The target is a peptidase from Nocardioidaceae.

Target sequence: MRGPAVLPAVPGRPELPTGRERFDDLALGIVTEIDSRWQDRLGLVEYAVEDTPQIPDDWTSGTVPLSSLVRGSGATPTRLVLFRRPIEHRCETRTDLEAMVLTIVVEQVAELLGIEAEDVDPRYDTGD

Starting nanobody (VHH), numbered sequentially along the chain: QVQLVESGGGLVQAGGSLRLSCAASGLTDDIETMAWFRRAPGKEREFVAAILTFGRKTYYADSVKGRFTISRDHAKNTVSLQMNSLRPEDTAVYYCAATRKFLGSIAGLENAYFYWGQGTRVTVSA

Here is the predicted structure of the unmutated complex.
Amino acid sequence: MRGPAVLPAVPGRPELPTGRERFDDLALGIVTEIDSRWQDRLGLVEYAVEDTPQIPDDWTSGTVPLSSLVRGSGATPTRLVLFRRPIEHRCETRTDLEAMVLTIVVEQVAELLGIEAEDVDPRYDTGD
Amino acid sequence: QVQLVESGGGLVQAGGSLRLSCAASGLTDDIETMAWFRRAPGKEREFVAAILTFGRKTYYADSVKGRFTISRDHAKNTVSLQMNSLRPEDTAVYYCAATRKFLGSIAGLENAYFYWGQGTRVTVSA
């Protein structure tokens, strides 16, 4: 006869961030710090996250790219794209994910500036 | 499938040097981390050194830092271990290991490696 009382919904329970949102937040943090340090020398750089690179139908070999860097010219900004799924697929832990994203961004910014990766960000680590 | 074949083992006197090599063949395009582990008689297999393709990061067990150097020849899909100032406690079978994963923080955990060679024996005499 008597069923269990209906428990009230928990309104306002915070939504947990999706895997995409967690990656975007991590990447934004890293790029913001590095870009602000070097913006006087970098000029305008557009940073983006995409899930996967566009693979041509005639793709025959090689590894899936982790990032894309296209130098700008004139009014067109330089564009650095991180490819989320390939990067995530290579990492087991969040610590490694952060290290990989930092490494990618630092190495691309180093290439843009013409300086050593170690000089771009002190967190850049060559291991032991 | 990836096959790993170690070479370069042998007998050497304490204080000497030896260079191990590991050749990877098969579907190797996306191998990211390669490592050396070793098993001394009667002991568990232990981490020696690892090298990551991306960022070219290297990691070493404390017992070998400063004496061993891991290096990679990407064009030949080989990894090498230069072992200097060898000691009798370095006597072991040395195994090459590989994975597609970027293993910064867990590079020393053997369970993180998917591919393994059969090993090469190194004996360091007093």

All structures and binding effects described here are inferred by computation, and none has been measured.

The variant Lys57Arg + Lys101Tyr is predicted to bind worse than the starting design, which remains the running best. In the start, CDR2 Lys57 hydrogen-bonds to the backbone of target Asp125, while CDR3 Lys101 bonds to the backbone of target His89 and forms a salt bridge with target Glu92. Tyrosine cannot supply that charge, a plausible cost, but the variant has no reliable modelled pose and the two replacements cannot be separated.

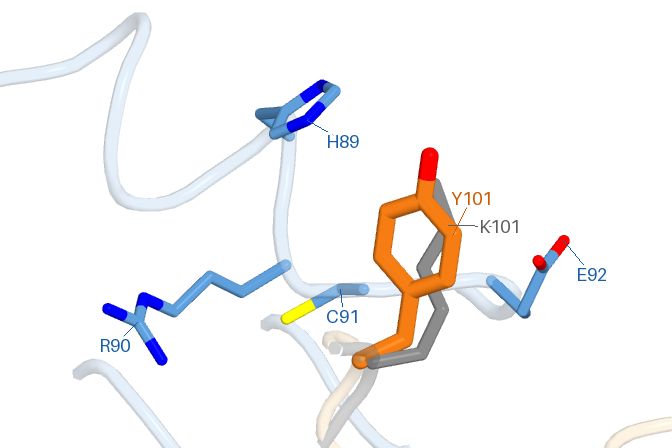
Lys101Tyr laid onto the earlier pose, with the old side chain gray, the new one orange and target His89 to Glu92 blue. In every panel, a dashed line is a polar contact in that particular model; the text follows the consensus of the predictions, so the two can differ.

Asp30Gly + Phe102Tyr + Gly104Glu is predicted to bind worse. Binder Phe102 pairs its backbone with that of target Arg90 and rests against target Asp96, Ala99 and Met100. The backbone of binder Gly104 bonds to the same Asp96, so a glutamate here may be repelled. Binder Asp30 only grazes the target. The variant cannot be placed with confidence, leaving the cause open.

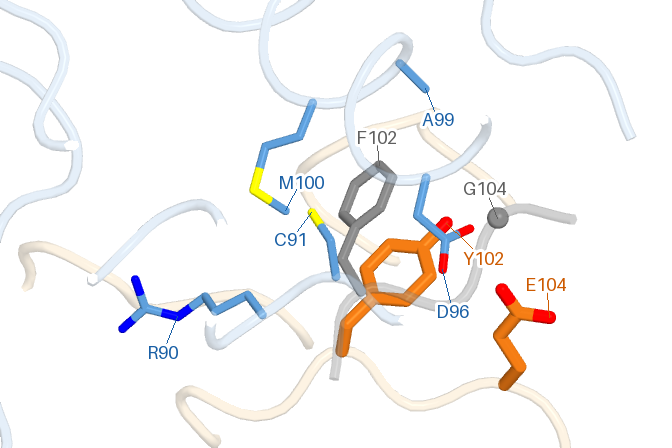
Phe102Tyr + Gly104Glu with target Arg90, Asp96, Ala99 and Met100.

For Asp29Ala + Phe102Met, predicted binding is worse than for the running best. Binder Asp29 has only marginal contact with target Gly62 and Thr63, which makes the lost ring at binder position 102 the likelier cause. A flexible methionine may cover the target helix less well, although no dependable pose is available to show it.

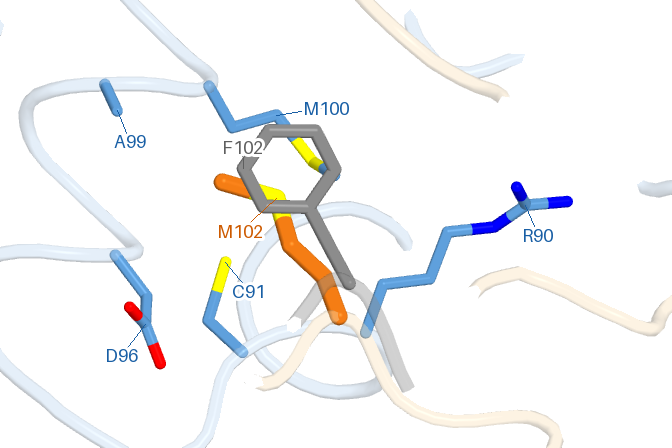
Phe102Met with target Arg90, Cys91, Asp96, Ala99 and Met100.

With Lys101Tyr + Leu103Tyr, the nanobody is expected to bind worse. The salt bridge from binder Lys101 to target Glu92 is again made impossible, and a bulkier ring replaces binder Leu103, which only brushes target Glu92 and Asp96. The new contacts are uncertain, but two neutral rings seem a poor exchange for a positive charge beside these acids.

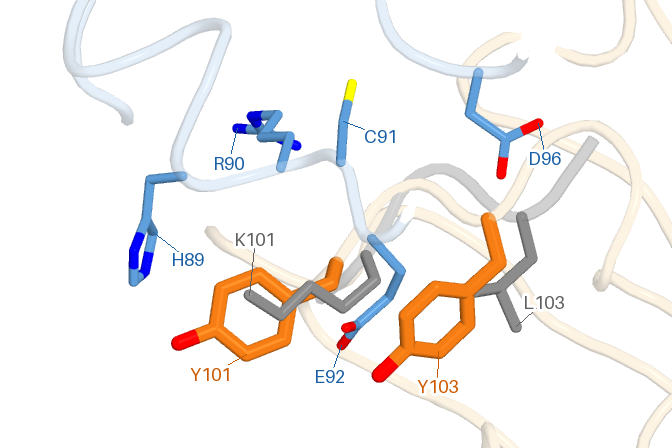
Lys101Tyr + Leu103Tyr laid onto the earlier pose, beside target His89, Arg90, Glu92 and Asp96.

Arg56His + Leu103Lys gives worse predicted binding. Both original residues are peripheral: binder Arg56 lies near target Thr126, and binder Leu103 near target Glu92 and Asp96. A lysine might seem suited to those acids, but the variant takes no reliable pose, and the contacts do not explain the result.

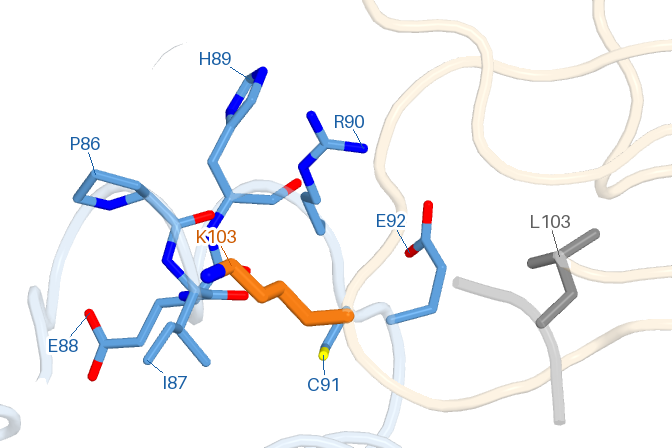
Leu103Lys laid onto the earlier pose, with target Pro86 to Glu92.

The pair Gly55Leu + Phe102Ile is predicted to bind worse, so the start is still the running best. Binder Gly55 lightly touches target Thr103, Glu107 and Tyr124, where a leucine may lack room. At binder position 102, a β-branched isoleucine offers less surface than the ring it replaces. Both explanations are tentative because the bound arrangement is unresolved.

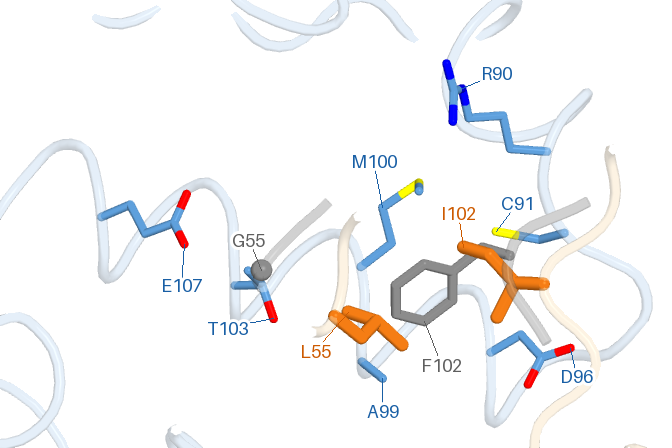
Gly55Leu + Phe102Ile with target Arg90, Asp96, Met100, Thr103 and Glu107.

Phe54Leu + Phe102Trp is predicted to bind far better and becomes the running best. Binder Leu54 keeps the packing against target Met100, Thr103 and Ile104 but no longer reaches target Leu66. Binder Trp102 retains the backbone bond to target Arg90 and the contacts with target Asp96, Ala99 and Met100, while ceasing to pack against that arginine. Elsewhere, binder Asp29 gains packing and a hydrogen bond to the backbone of target Gly62, and binder Ser105 loses its bond to target Thr93. The broad indole may cover the helix more fully, but neither replacement can be credited alone.

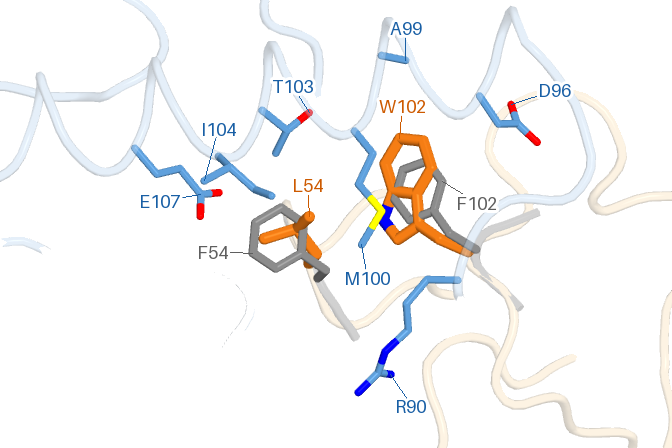
Phe54Leu + Phe102Trp with target Arg90, Asp96, Ala99, Met100, Thr103 and Ile104.

Against this running best, Glu32Asp + Lys57His + Ile106Arg is predicted to bind far worse. Binder Asp32 preserves the glutamate's salt bridge with target Arg90, and binder Arg106 trades nonpolar contact with target Glu92 for salt bridges with both it and target Asp96. However, binder His57 lies along target Asp125 to Gly127 without the lysine's hydrogen bond. Backbone-mediated bonds from binder Asp29, Thr58 and Gly104 to target Gly62, Thr126 and Asp96, respectively, also disappear. The added charge pairs apparently do not offset these losses.

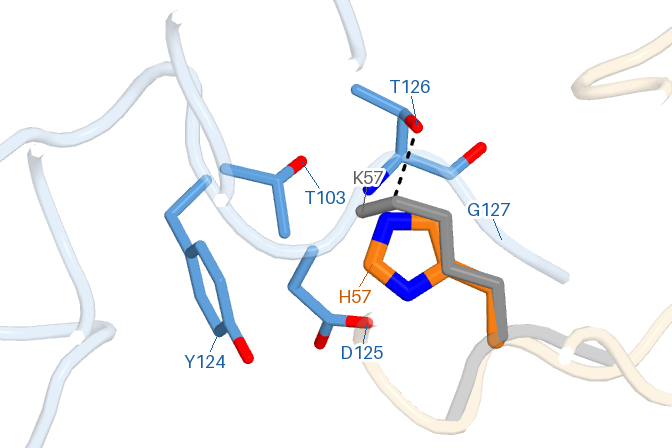
Lys57His with target Thr103 and Tyr124 to Gly127.

Predicted binding for Arg100Glu + Lys101Asn + Gly104Asn is far worse. Binder Arg100 scarcely contacts target Arg90, but replacing it together with Lys101 makes CDR3 considerably more negative near target Glu92 and Asp96. An asparagine at binder position 104 might also disturb the backbone bond to that aspartate. No trustworthy pose supports a more detailed account.

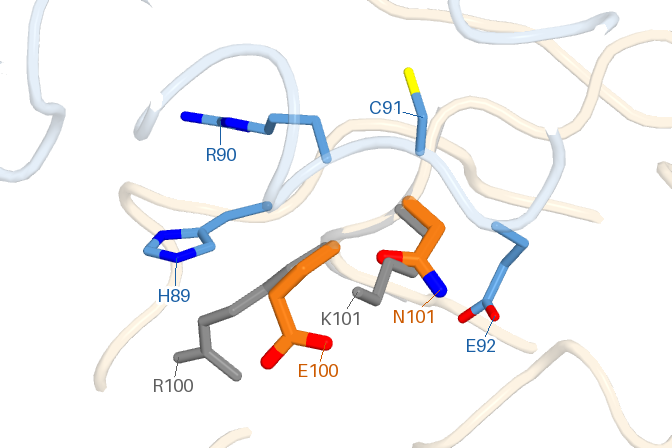
Arg100Glu + Lys101Asn laid onto the earlier pose, beside target His89 to Glu92.

The variant Lys101Glu + Ser105Gly is expected to bind much worse than the running best. An acid now replaces the salt-bridge partner of target Glu92, and glycine removes the hydroxyl through which binder Ser105 bonds to target Asp96. Repulsion and a looser loop are reasonable inferences, though the variant's placement is uncertain.

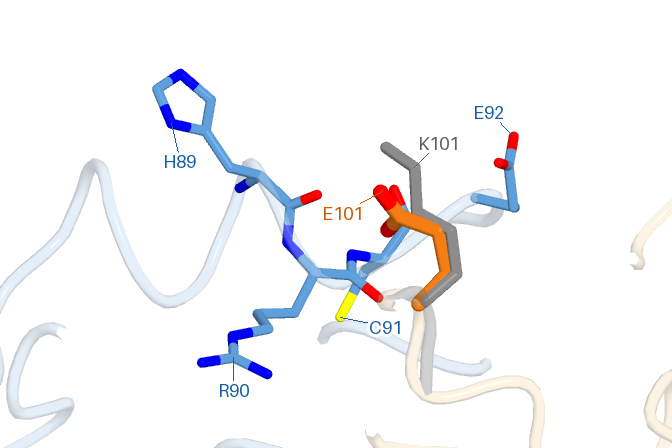
Lys101Glu laid onto the earlier pose, with target His89, Arg90, Cys91 and Glu92.

Asp29Thr + Lys101Met + Leu103Asn leads to far worse predicted binding. Methionine approximates the shape of binder Lys101 but lacks the amino group needed for its polar contacts with target His89 and Glu92. The bond from binder Asp29 to target Gly62 may suffer too, whereas binder Leu103 has little contact to lose. Without a credible pose, these effects remain conjectural.

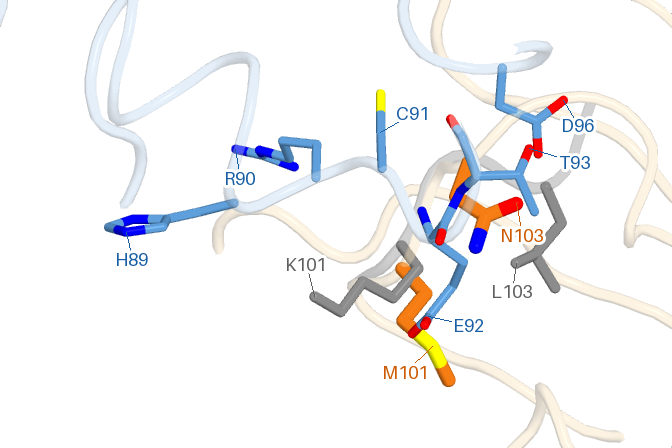
Lys101Met + Leu103Asn laid onto the earlier pose, near target His89, Glu92, Thr93 and Asp96.

With Gly55Asn + Trp102Tyr, the design is predicted to bind far worse. In the running best, the backbone of binder Gly55 hydrogen-bonds to target Glu107, and binder Trp102 covers target Ala99 and Met100. Asparagine may distort the first contact, while tyrosine brings a smaller ring and a hydroxyl to a nonpolar patch. The new contacts cannot be modelled reliably.

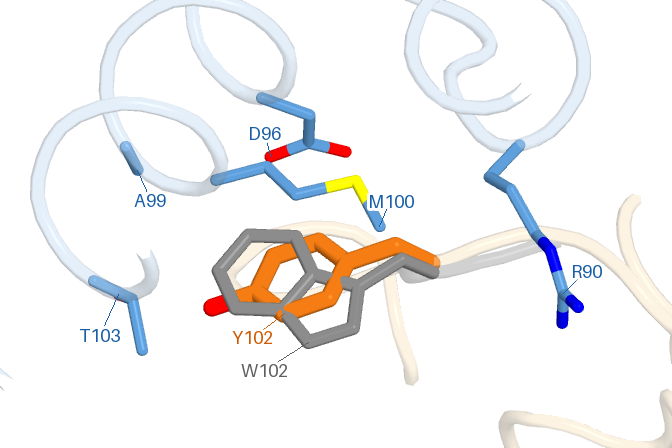
Trp102Tyr laid onto the earlier pose, with target Arg90, Asp96, Ala99 and Met100.

For Asp30Gly + Glu32Asp + Ser105Arg, the prediction is much worse binding. In the running best, CDR1 holds target Arg90 through the backbone of Asp30 and the carboxylate of Glu32, and binder Ser105 bonds to target Asp96. The variant has no well-defined pose. Since aspartate at binder position 32 keeps the salt bridge in an earlier variant, added flexibility at 30 or crowding at 105 may matter, though a cost from the shorter acid is not excluded.

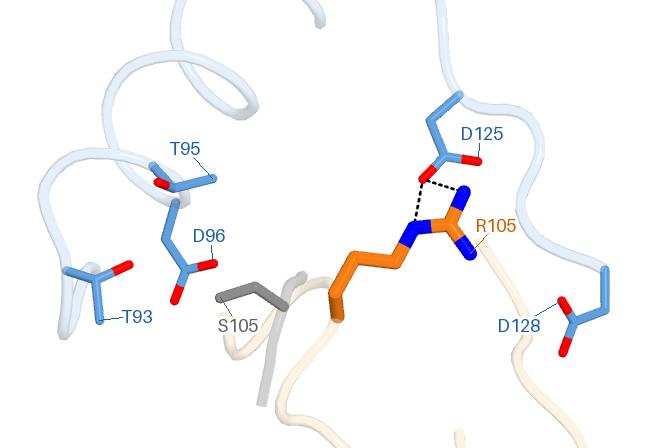
Ser105Arg with target Thr93, Thr95, Asp96, Asp125 and Asp128.

Gly104Ser + Ile106Pro + Phe114Tyr is predicted to bind better, and all three replacements are carried forward. Binder Ser104 keeps the backbone bond to target Asp96 and adds a side-chain hydrogen bond and packing there. Binder Pro106 gives up the isoleucine's contact with target Glu92, and binder position 114 makes no lasting contact before or after. Binder Glu32 and Lys57 gain packing against target Arg90 and Thr103, respectively, while binder Asp29 loses its hydrogen bond and binder Lys101 and Trp102 lose some packing. The serine hydroxyl is the most direct explanation, but proline could also help by stiffening CDR3, and neither is tested alone.

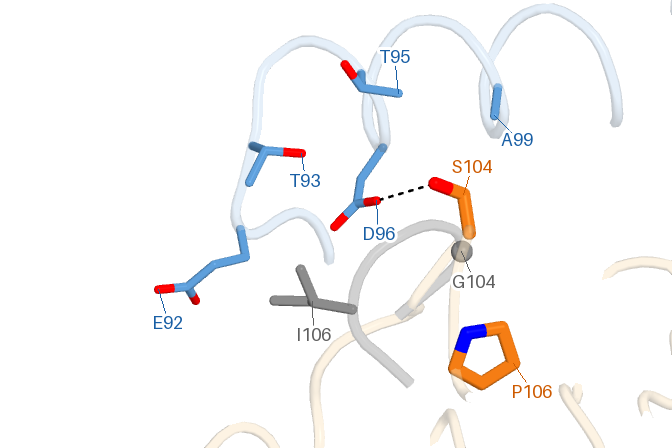
Gly104Ser + Ile106Pro with target Glu92, Thr93, Thr95, Asp96 and Ala99.

The pair Leu54Tyr + Thr58Asn is predicted to bind better and joins the running best. Binder Tyr54 keeps the leucine's contacts with target Met100, Thr103 and Ile104 and reaches target Leu66, as the original phenylalanine does. Binder Asn58 preserves the threonine's backbone pairing with target Asp128. Binder Tyr59 gains contact with target Asp125, while binder Lys57 no longer packs against target Thr103 or Thr126. Fuller coverage of the hydrophobic patch may account for the gain, which would suggest that the earlier Leu54 variant improves despite losing its ring. The paired replacements leave this unproven.

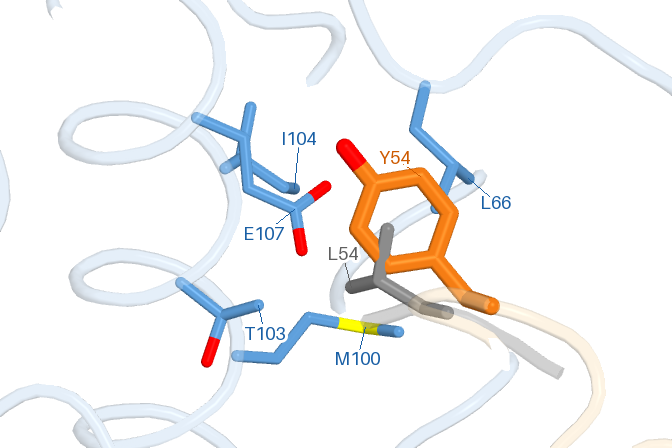
Leu54Tyr with target Leu66, Met100, Thr103, Ile104 and Glu107.

The best design overall carries Phe54Tyr + Thr58Asn + Phe102Trp + Gly104Ser + Ile106Pro + Phe114Tyr. It is predicted to bind far better than the start, and its interface is modelled with confidence.

Final sequence: QVQLVESGGGLVQAGGSLRLSCAASGLTDDIETMAWFRRAPGKEREFVAAILTYGRKNYYADSVKGRFTISRDHAKNTVSLQMNSLRPEDTAVYYCAATRKWLSSPAGLENAYYYWGQGTRVTVSA

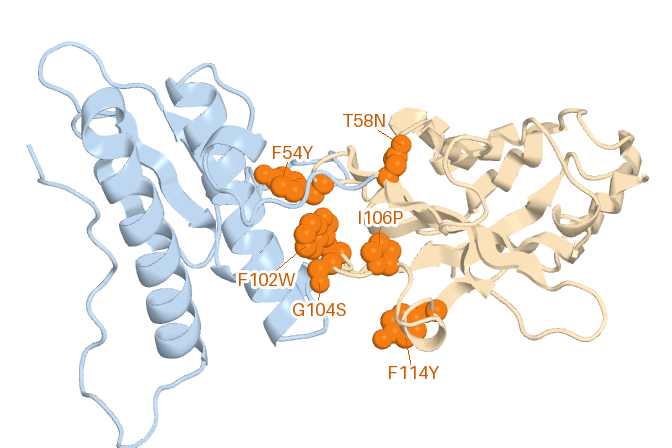
The final complex, with the target pale blue, the binder pale orange and the side chains that differ from the start as orange spheres.

The predictions favor a binder that covers the target's helical face with large aromatic side chains: tryptophan at binder position 102 over target Ala99 and Met100, and tyrosine at 54 over target Leu66, Met100, Thr103 and Ile104. Around this core, they favor a small hydrogen-bond donor at binder position 104 for target Asp96, lysine at 101 for the target His89 backbone and nearby Glu92, and glutamate at 32 for target Arg90. Binder residues 57 to 60 hold the target's Asp125 to Asp128 tail, largely through hydrogen bonds involving backbone, and framework Lys65 adds a salt bridge to target Asp128.

The predictions disfavor variants that replace binder Lys101, put methionine, isoleucine or tyrosine at 102, enlarge Gly55, place glutamate or asparagine at 104, or replace Lys57, Leu103 or Ser105. Because every variant combines replacements, these preferences are patterns rather than isolated effects. They also argue against adding salt bridges at the expense of existing backbone hydrogen bonds.